Antibody Fv variants against a DUF3244 domain protein

The site on this DUF3244 domain-containing protein from Bacteroidaceae posed two chemical problems at once. A polar, acidic loop and the strand after it needed hydrogen-bond partners to replace the water that a binder would displace. Beside them, a sheet surface mixed hydrophobic side chains with a positively charged arginine. All structures and outcomes here came from a structure prediction model rather than from measurement, and real binding may differ.

Target sequence: MRSPAKVPDVYLKDYLVTFDAFSSACTLELVDTETNETVYNQVIRAGGTSCLLPSTLKGRYLIRFVSESVAYWGYIDL

Starting Fv, numbered sequentially along each chain: VH: QVQLVQSGAEVKKPGSSVKVSCKASGGTLSNKGIHWVRQAPGQGLEWIGRINLERGGTNYNQKFKGRATITADKSTSTAYMELSSLRSEDTAVYYCARLPSFEELGRDYWGQGTLVTVSS VL: QIQLTQSPSSLSASVGDRVTITCSASSSSRDLYWYQQKPGKAPKAWIYYASFLASGVPSRFSGSGSGTDYTLTISSLQPEDFATYYCQQNQRRQMTFGGGTKVEIK

In the starting model, VH His35, Arg50, Asn52 and Arg55 surrounded target Glu34. The third loops of VH and VL, with VL Asp31 and Tyr33, followed the target from Thr35 to Thr38. VH Phe102, VH Glu103 and VL Tyr49 covered the sheet, while VL Tyr48 and Phe52 met the target's N-terminal segment. Each mutant was compared with its parent, the best design up to that point.

The first mutant combined VH S101T with VL Q91A and R93K, and it was predicted to bind better. VH residue 101 made no lasting target contact in either form, and VL residue 91 only grazed target Glu37. VL Lys93 kept the arginine's backbone hydrogen bond to Glu37 but lost its salt bridge to target Asp32. That bridge therefore seemed dispensable, although the contacts did not explain the gain. All three edits were carried forward.

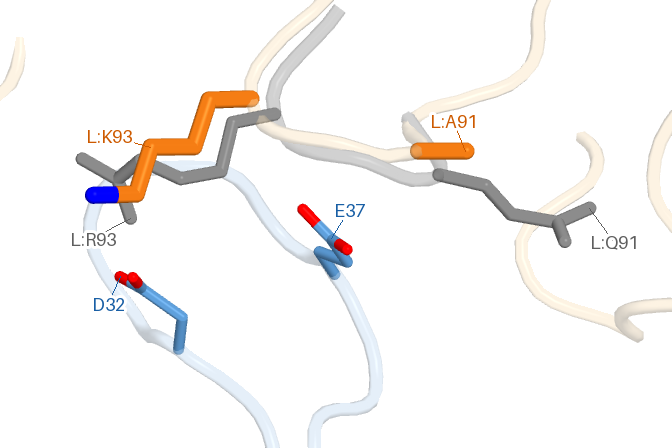
VL R93K and Q91A near target Asp32 and Glu37, with old side chains in gray, new ones in orange and target residues in blue. The close-ups each come from a single predicted structure, whose polar contacts are dashed; the text goes by what most predictions agree on, which may be fewer bonds.

VH P100Y with VL R92N ranked far lower than the new parent. Both original residues had made hydrogen bonds through their backbones, VH Pro100 to target Asn36 and VL Arg92 to target Glu37. The mutant could not be placed reliably on the target, so its contacts were unknown. Proline restricts backbone shape, and its loss may have loosened the loop that presented one of those bonds.

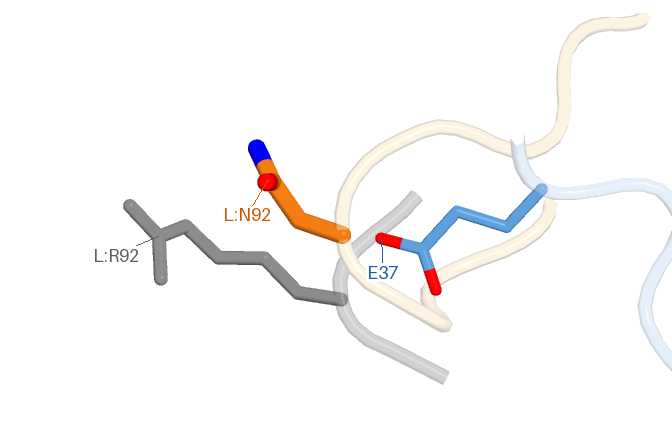
VL R92N beside target Glu37.

For VH F102H with VL D31S and K93R, the predicted effect was strongly negative. VH Phe102 had nestled among target Pro4, Leu62, Arg64 and Trp73, while VL Asp31 had hydrogen-bonded to target Thr38 and paired with the charge of Arg64. No dependable arrangement emerged for the mutant. Because K93R only restored a starting residue, the more polar ring and the missing carboxylate were the likelier causes.

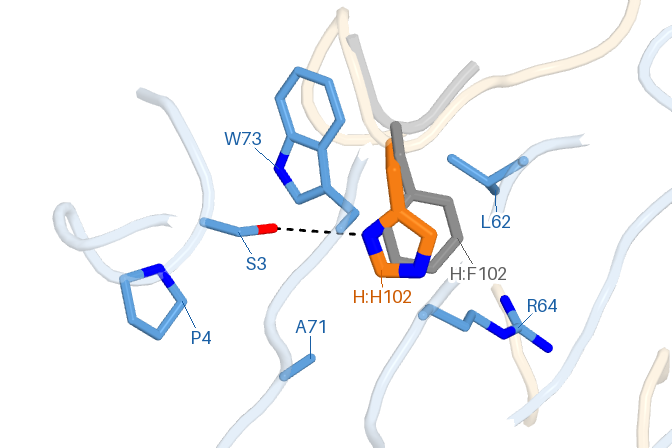
VH F102H among target Pro4, Leu62, Arg64 and Trp73.

The combination of VH N31Y, VH L99M and VL A91Y was expected to hurt considerably. In the parent, VH Asn31 hydrogen-bonded to the backbone of target Thr33, VH Leu99 rested against target Thr35 and Asn36, and VL Ala91 brushed target Glu37. The mutant's position was uncertain. Two added rings and a longer, flexible methionine might have crowded this stretch of the target.

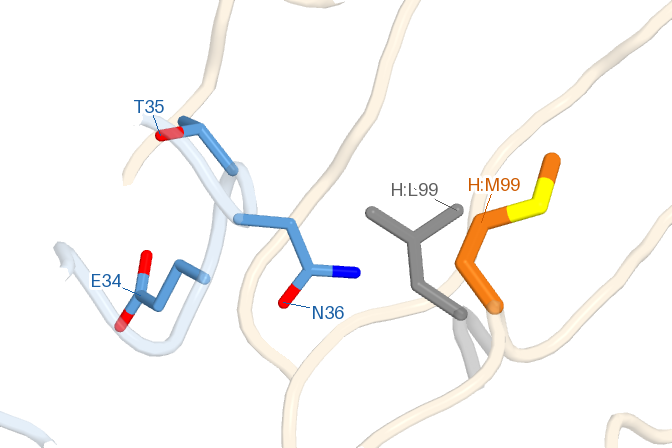
VH L99M next to target Glu34, Thr35 and Asn36.

With VL Y48W and N90R, the modelled interface deteriorated sharply. The framework residue VL Tyr48 had touched target Pro4, and VL Asn90 had lain along target Thr35 to Glu37, bonding to the Thr35 backbone. The model gave no trustworthy replacement contacts. Arginine was plausibly too long for so close a fit, though the larger ring at VL position 48 could also have contributed.

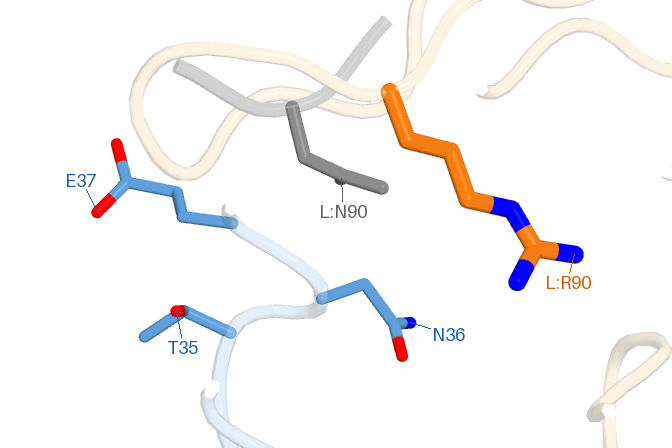
VL N90R with target Thr35, Asn36 and Glu37.

A mutant carrying VH L105G with VL A91L and R92G was predicted to bind much worse. VH Leu105 had made no persistent target contact and VL Ala91 hardly any, whereas the VL Arg92 backbone had bonded to target Glu37. Glycine can make the same bond, but the complex was now poorly defined. The two glycines may have left their loops too flexible.

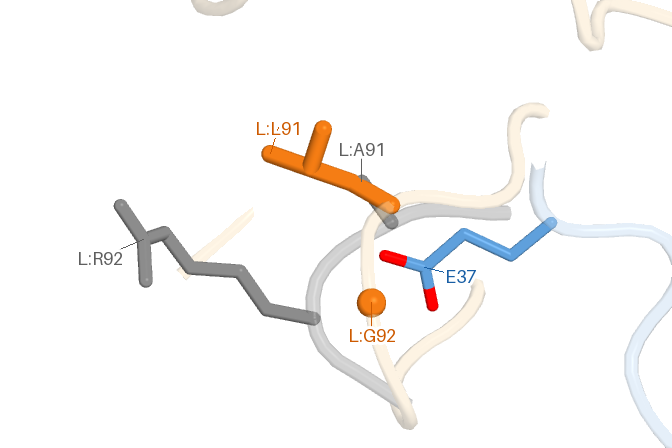
VL R92G and A91L near target Glu37, with the mutant overlaid on the parent's pose.

With VL Y49W and N90S, the modelled interface improved greatly. VL Tyr49 had hydrogen-bonded to target Glu29 and leaned on target Arg64 and Val66. Tryptophan gave up that bond, kept the packing and extended it to target Ala71. VL Ser90 preserved the bond to the target Thr35 backbone while shedding the asparagine's wider contact with Thr35 to Glu37. Elsewhere, VH Arg50 lost its contact with Thr35, and VL Phe52 its contact with Ala71. A broader ring may have suited the sheet, and a smaller polar residue may have eased the fit against the loop, but neither edit was tested alone. Both were kept in the new parent.

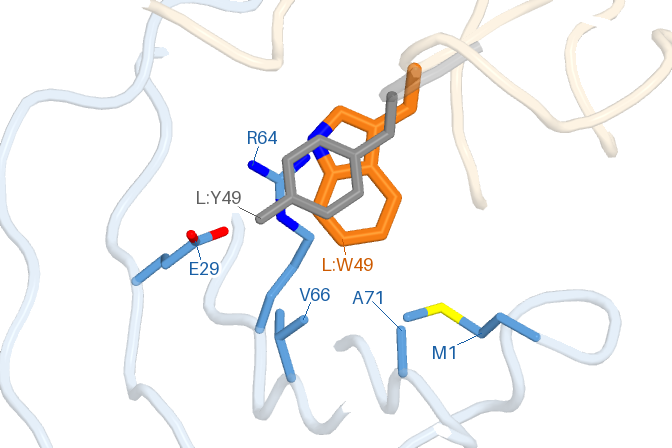
VL Y49W with target Glu29, Arg64, Val66 and Ala71.

Against this parent, VH R50N with VH E103W ranked much lower. VH Arg50 had formed a salt bridge with target Glu34, and VH Glu103 had lain against target Trp73 while hydrogen-bonding to target Tyr75. The new contacts could not be read with confidence. Asparagine lacks arginine's reach and charge, and tryptophan cannot accept a hydrogen bond as a carboxylate does, so either loss could have mattered.

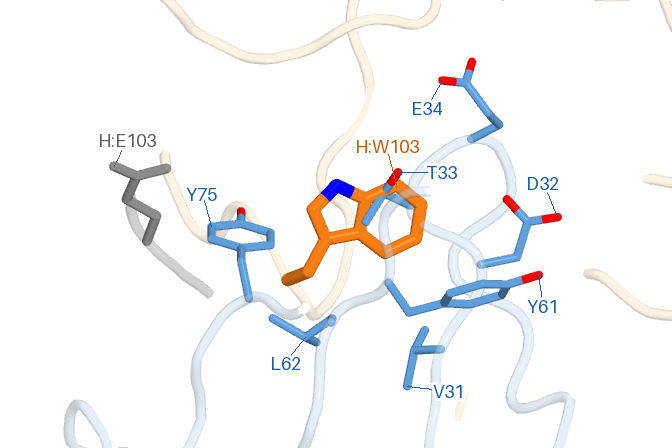
VH E103W overlaid on the parent's pose, with target Val31 to Glu34, Tyr61, Leu62 and Tyr75.

VL Y33D and Y48V together had a large negative predicted effect. VL Tyr33 had covered target Asn36, while VL Tyr48 only skimmed target Pro4 in this parent. The model did not settle on a placement. Replacing a ring with a negative charge near an acidic loop was a plausible cause, although Tyr48 might also have supported neighbouring antibody loops.

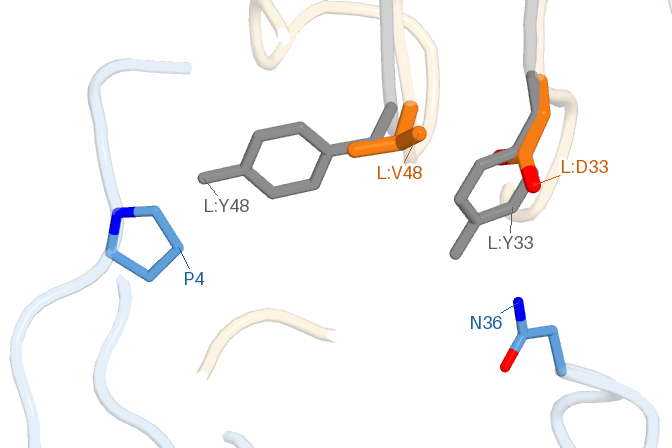
VL Y33D and Y48V with target Pro4 and Asn36.

VH G33Y and P100T, joined by the reversion VL W49Y, gave a mutant predicted to bind far worse. VH Tyr33 pressed against target Glu34, which the glycine had scarcely reached. Meanwhile VH His35 lost its bond to the Glu34 backbone, and VH Arg50 lost both its packing and its salt bridge there. VH Thr100 no longer made the proline's backbone bond to target Asn36. VL Tyr49 regained the bond to target Glu29 and ceded target Ala71 to VL Phe52. New contacts from VH Thr101 to Asn36 and VH Glu103 to target Leu62 did not compensate. The pattern suggested that the added VH ring displaced the polar partners of Glu34, but the three edits could not be separated.

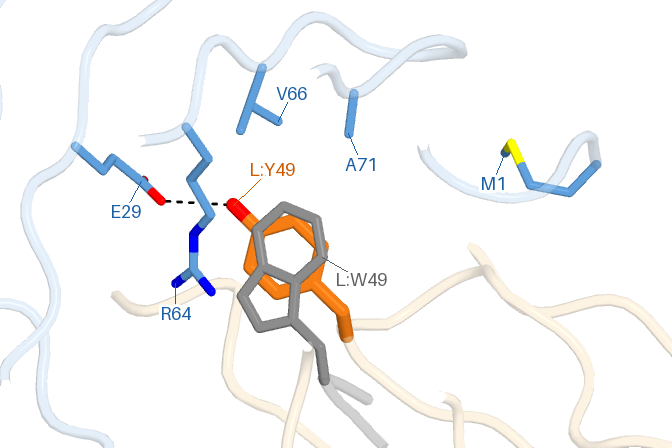
VL W49Y beside target Glu29, Arg64, Val66 and Ala71.

Combining VH F102N with VL Y48R and F52M was expected to hurt badly. The edits removed three rings around target Pro4, including VH Phe102, which also reached the sheet, and VL Phe52, which lay along target Met1 to Pro4. Nothing reliable could be said of the new contacts. The replacements probably could not supply the same broad, flat packing surface.

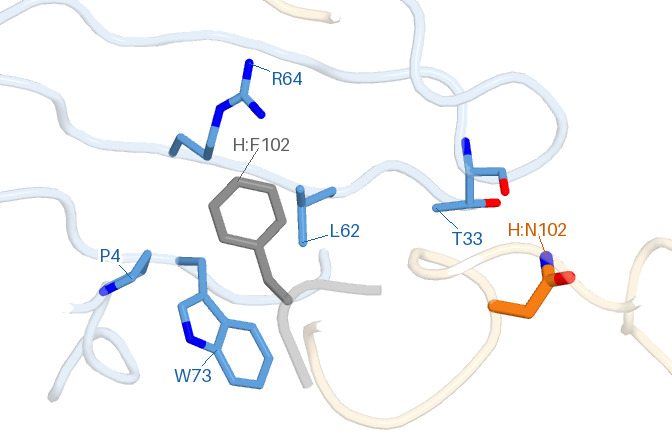
VH F102N overlaid on the parent's pose, with target Pro4, Leu62, Arg64 and Trp73.

The mutant with VH L99T and VL F52W ranked far lower. VH Leu99 had fitted against target Thr35 and Asn36, and VL Phe52 against the target's N-terminus, but the mutant's orientation was unresolved. Threonine may have been too short and polar, or tryptophan too large. Keeping an aromatic ring at VL position 52 was not enough to preserve the modelled complex in this pairing.

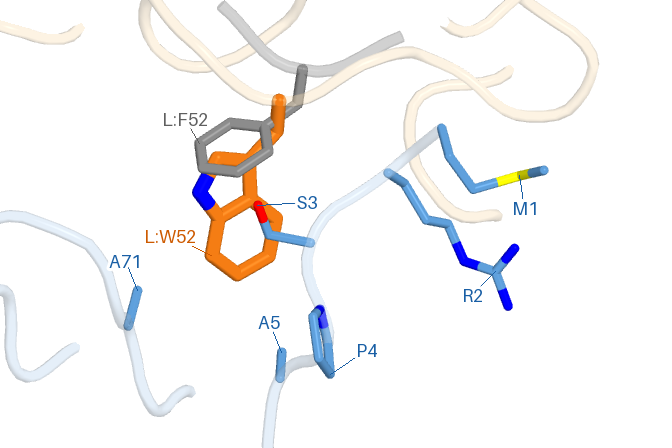
VL F52W alongside target Met1 to Ala5 and Ala71.

After VL Y33A and S90H, the modelled interface deteriorated severely. Alanine removed the ring that had met target Asn36, and histidine replaced the small serine bonded to the target Thr35 backbone. No convincing complex remained. As with the earlier arginine, bulk at VL position 90 may have been the difficulty, but both large residues arrived with another edit.

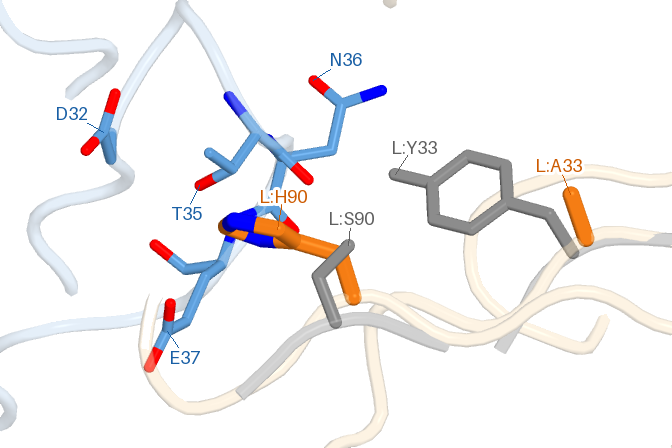
VL S90H and Y33A overlaid on the parent's pose, with target Asp32 and Thr35 to Glu37.

The predicted effect of VH P100H with VL D31K and Y33Q was heavily negative. VH Pro100 and VL Tyr33 had both engaged target Asn36, and VL Asp31 had linked target Thr38 and Arg64. The mutant's geometry was too uncertain to interpret. A lysine in the aspartate's place would be expected to repel Arg64, on top of any disturbance at Asn36.

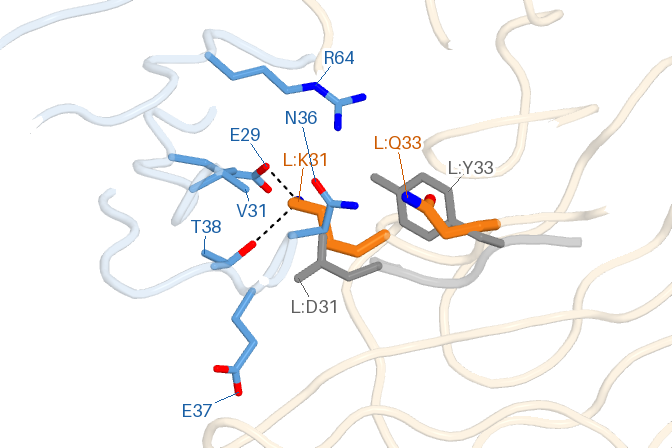
VL D31K and Y33Q near target Asn36, Glu37, Thr38 and Arg64.

VL D31Q with VL A91N was predicted to bind much worse. VL Ala91 had been marginal to the interface, whereas VL Asp31 had touched target Glu37, bonded to the backbone and side chain of target Thr38, and paired with target Arg64. The model offered no firm placement. Glutamine can still hydrogen-bond, so its extra length and lack of charge were plausible faults, though A91N could not be excluded.

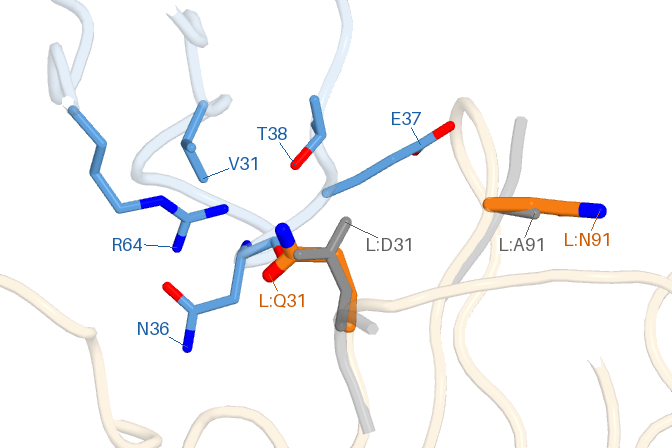
VL D31Q and A91N overlaid on the parent's pose, with target Asn36 to Thr38 and Arg64.

Introducing VH E103F and VL K93Y was expected to hurt substantially. Phenylalanine could not reproduce the hydrogen bond from VH Glu103 to target Tyr75. VL Lys93 had bonded to target Glu37 through its backbone, which tyrosine could in principle also do, but the mutant's contacts were indeterminate. Together with E103W, this hinted that VH position 103 was poorly suited to a ring, despite its aromatic neighbours on the target.

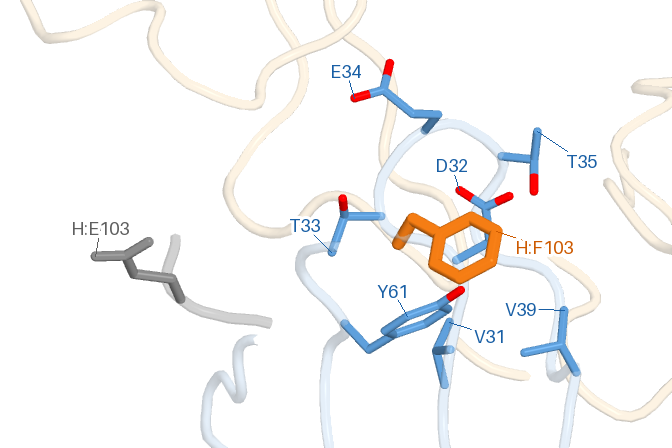
VH E103F overlaid on the parent's pose, with target Val31 to Thr35, Val39 and Tyr61.

VH S30Y paired with VL D31A ranked far lower than the parent. VH Ser30 had made no consistent target contact, while alanine removed the VL carboxylate that had served target Thr38 and Arg64. The mutant had no well-defined position. Every mutant that replaced VL Asp31, whether with serine, lysine, glutamine or alanine, fared much worse, which implicated the aspartate without isolating it.

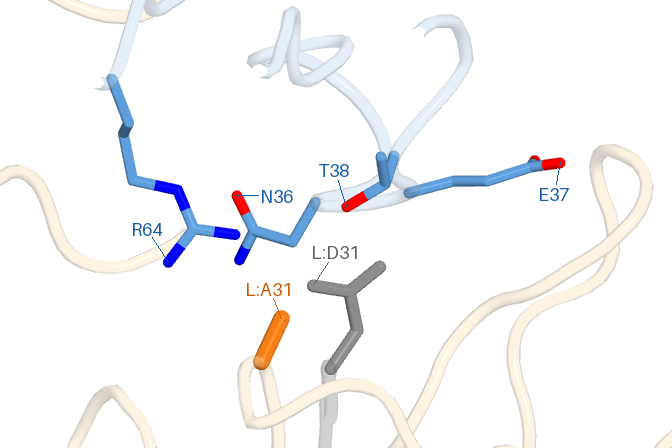
VL D31A with target Asn36, Glu37, Thr38 and Arg64.

The best design overall carried VH S101T and VL Y49W, N90S, Q91A and R93K. It was predicted to bind far better than the start, and its interface was modelled with confidence.

Final Fv: VH: QVQLVQSGAEVKKPGSSVKVSCKASGGTLSNKGIHWVRQAPGQGLEWIGRINLERGGTNYNQKFKGRATITADKSTSTAYMELSSLRSEDTAVYYCARLPTFEELGRDYWGQGTLVTVSS VL: QIQLTQSPSSLSASVGDRVTITCSASSSSRDLYWYQQKPGKAPKAWIYWASFLASGVPSRFSGSGSGTDYTLTISSLQPEDFATYYCQQSARKQMTFGGGTKVEIK

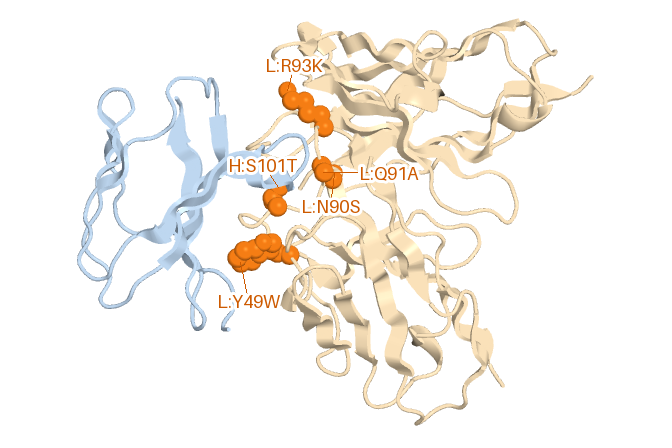
The whole final complex, with the target in pale blue, the binder in pale orange and side chains that differ from the start as orange spheres.

The predictions favoured a binder that met the target's acidic loop and adjoining strand with closely fitted polar groups. Target Glu34 was served by a positive charge at VH Arg50 and by hydrogen bonds from VH His35 and Asn52, with VH Gly33 apparently leaving room. Target Thr35 and Asn36 were covered by VH Leu99 and VL Tyr33, with a small hydrogen-bonding side chain at VL position 90. Backbone bonds from VH Pro100 and VL Arg92 and Lys93 suggested that loop shape mattered too. A short acidic side chain at VL position 31 tied target Thr38 to Arg64.

Over the sheet and N-terminus, the predictions favoured aromatic surface from VH Phe102, VL Trp49 and VL Phe52, with VH Glu103 as a polar partner for target Tyr75. Because edits always came in groups, these preferences for single positions remained inferences. The models argued against crowding target Glu34, placing bulk at VL position 90 or VH position 103, neutralising or reversing the charge of VL Asp31, stripping out the contacting rings, and loosening the third loops by removing proline or adding glycine.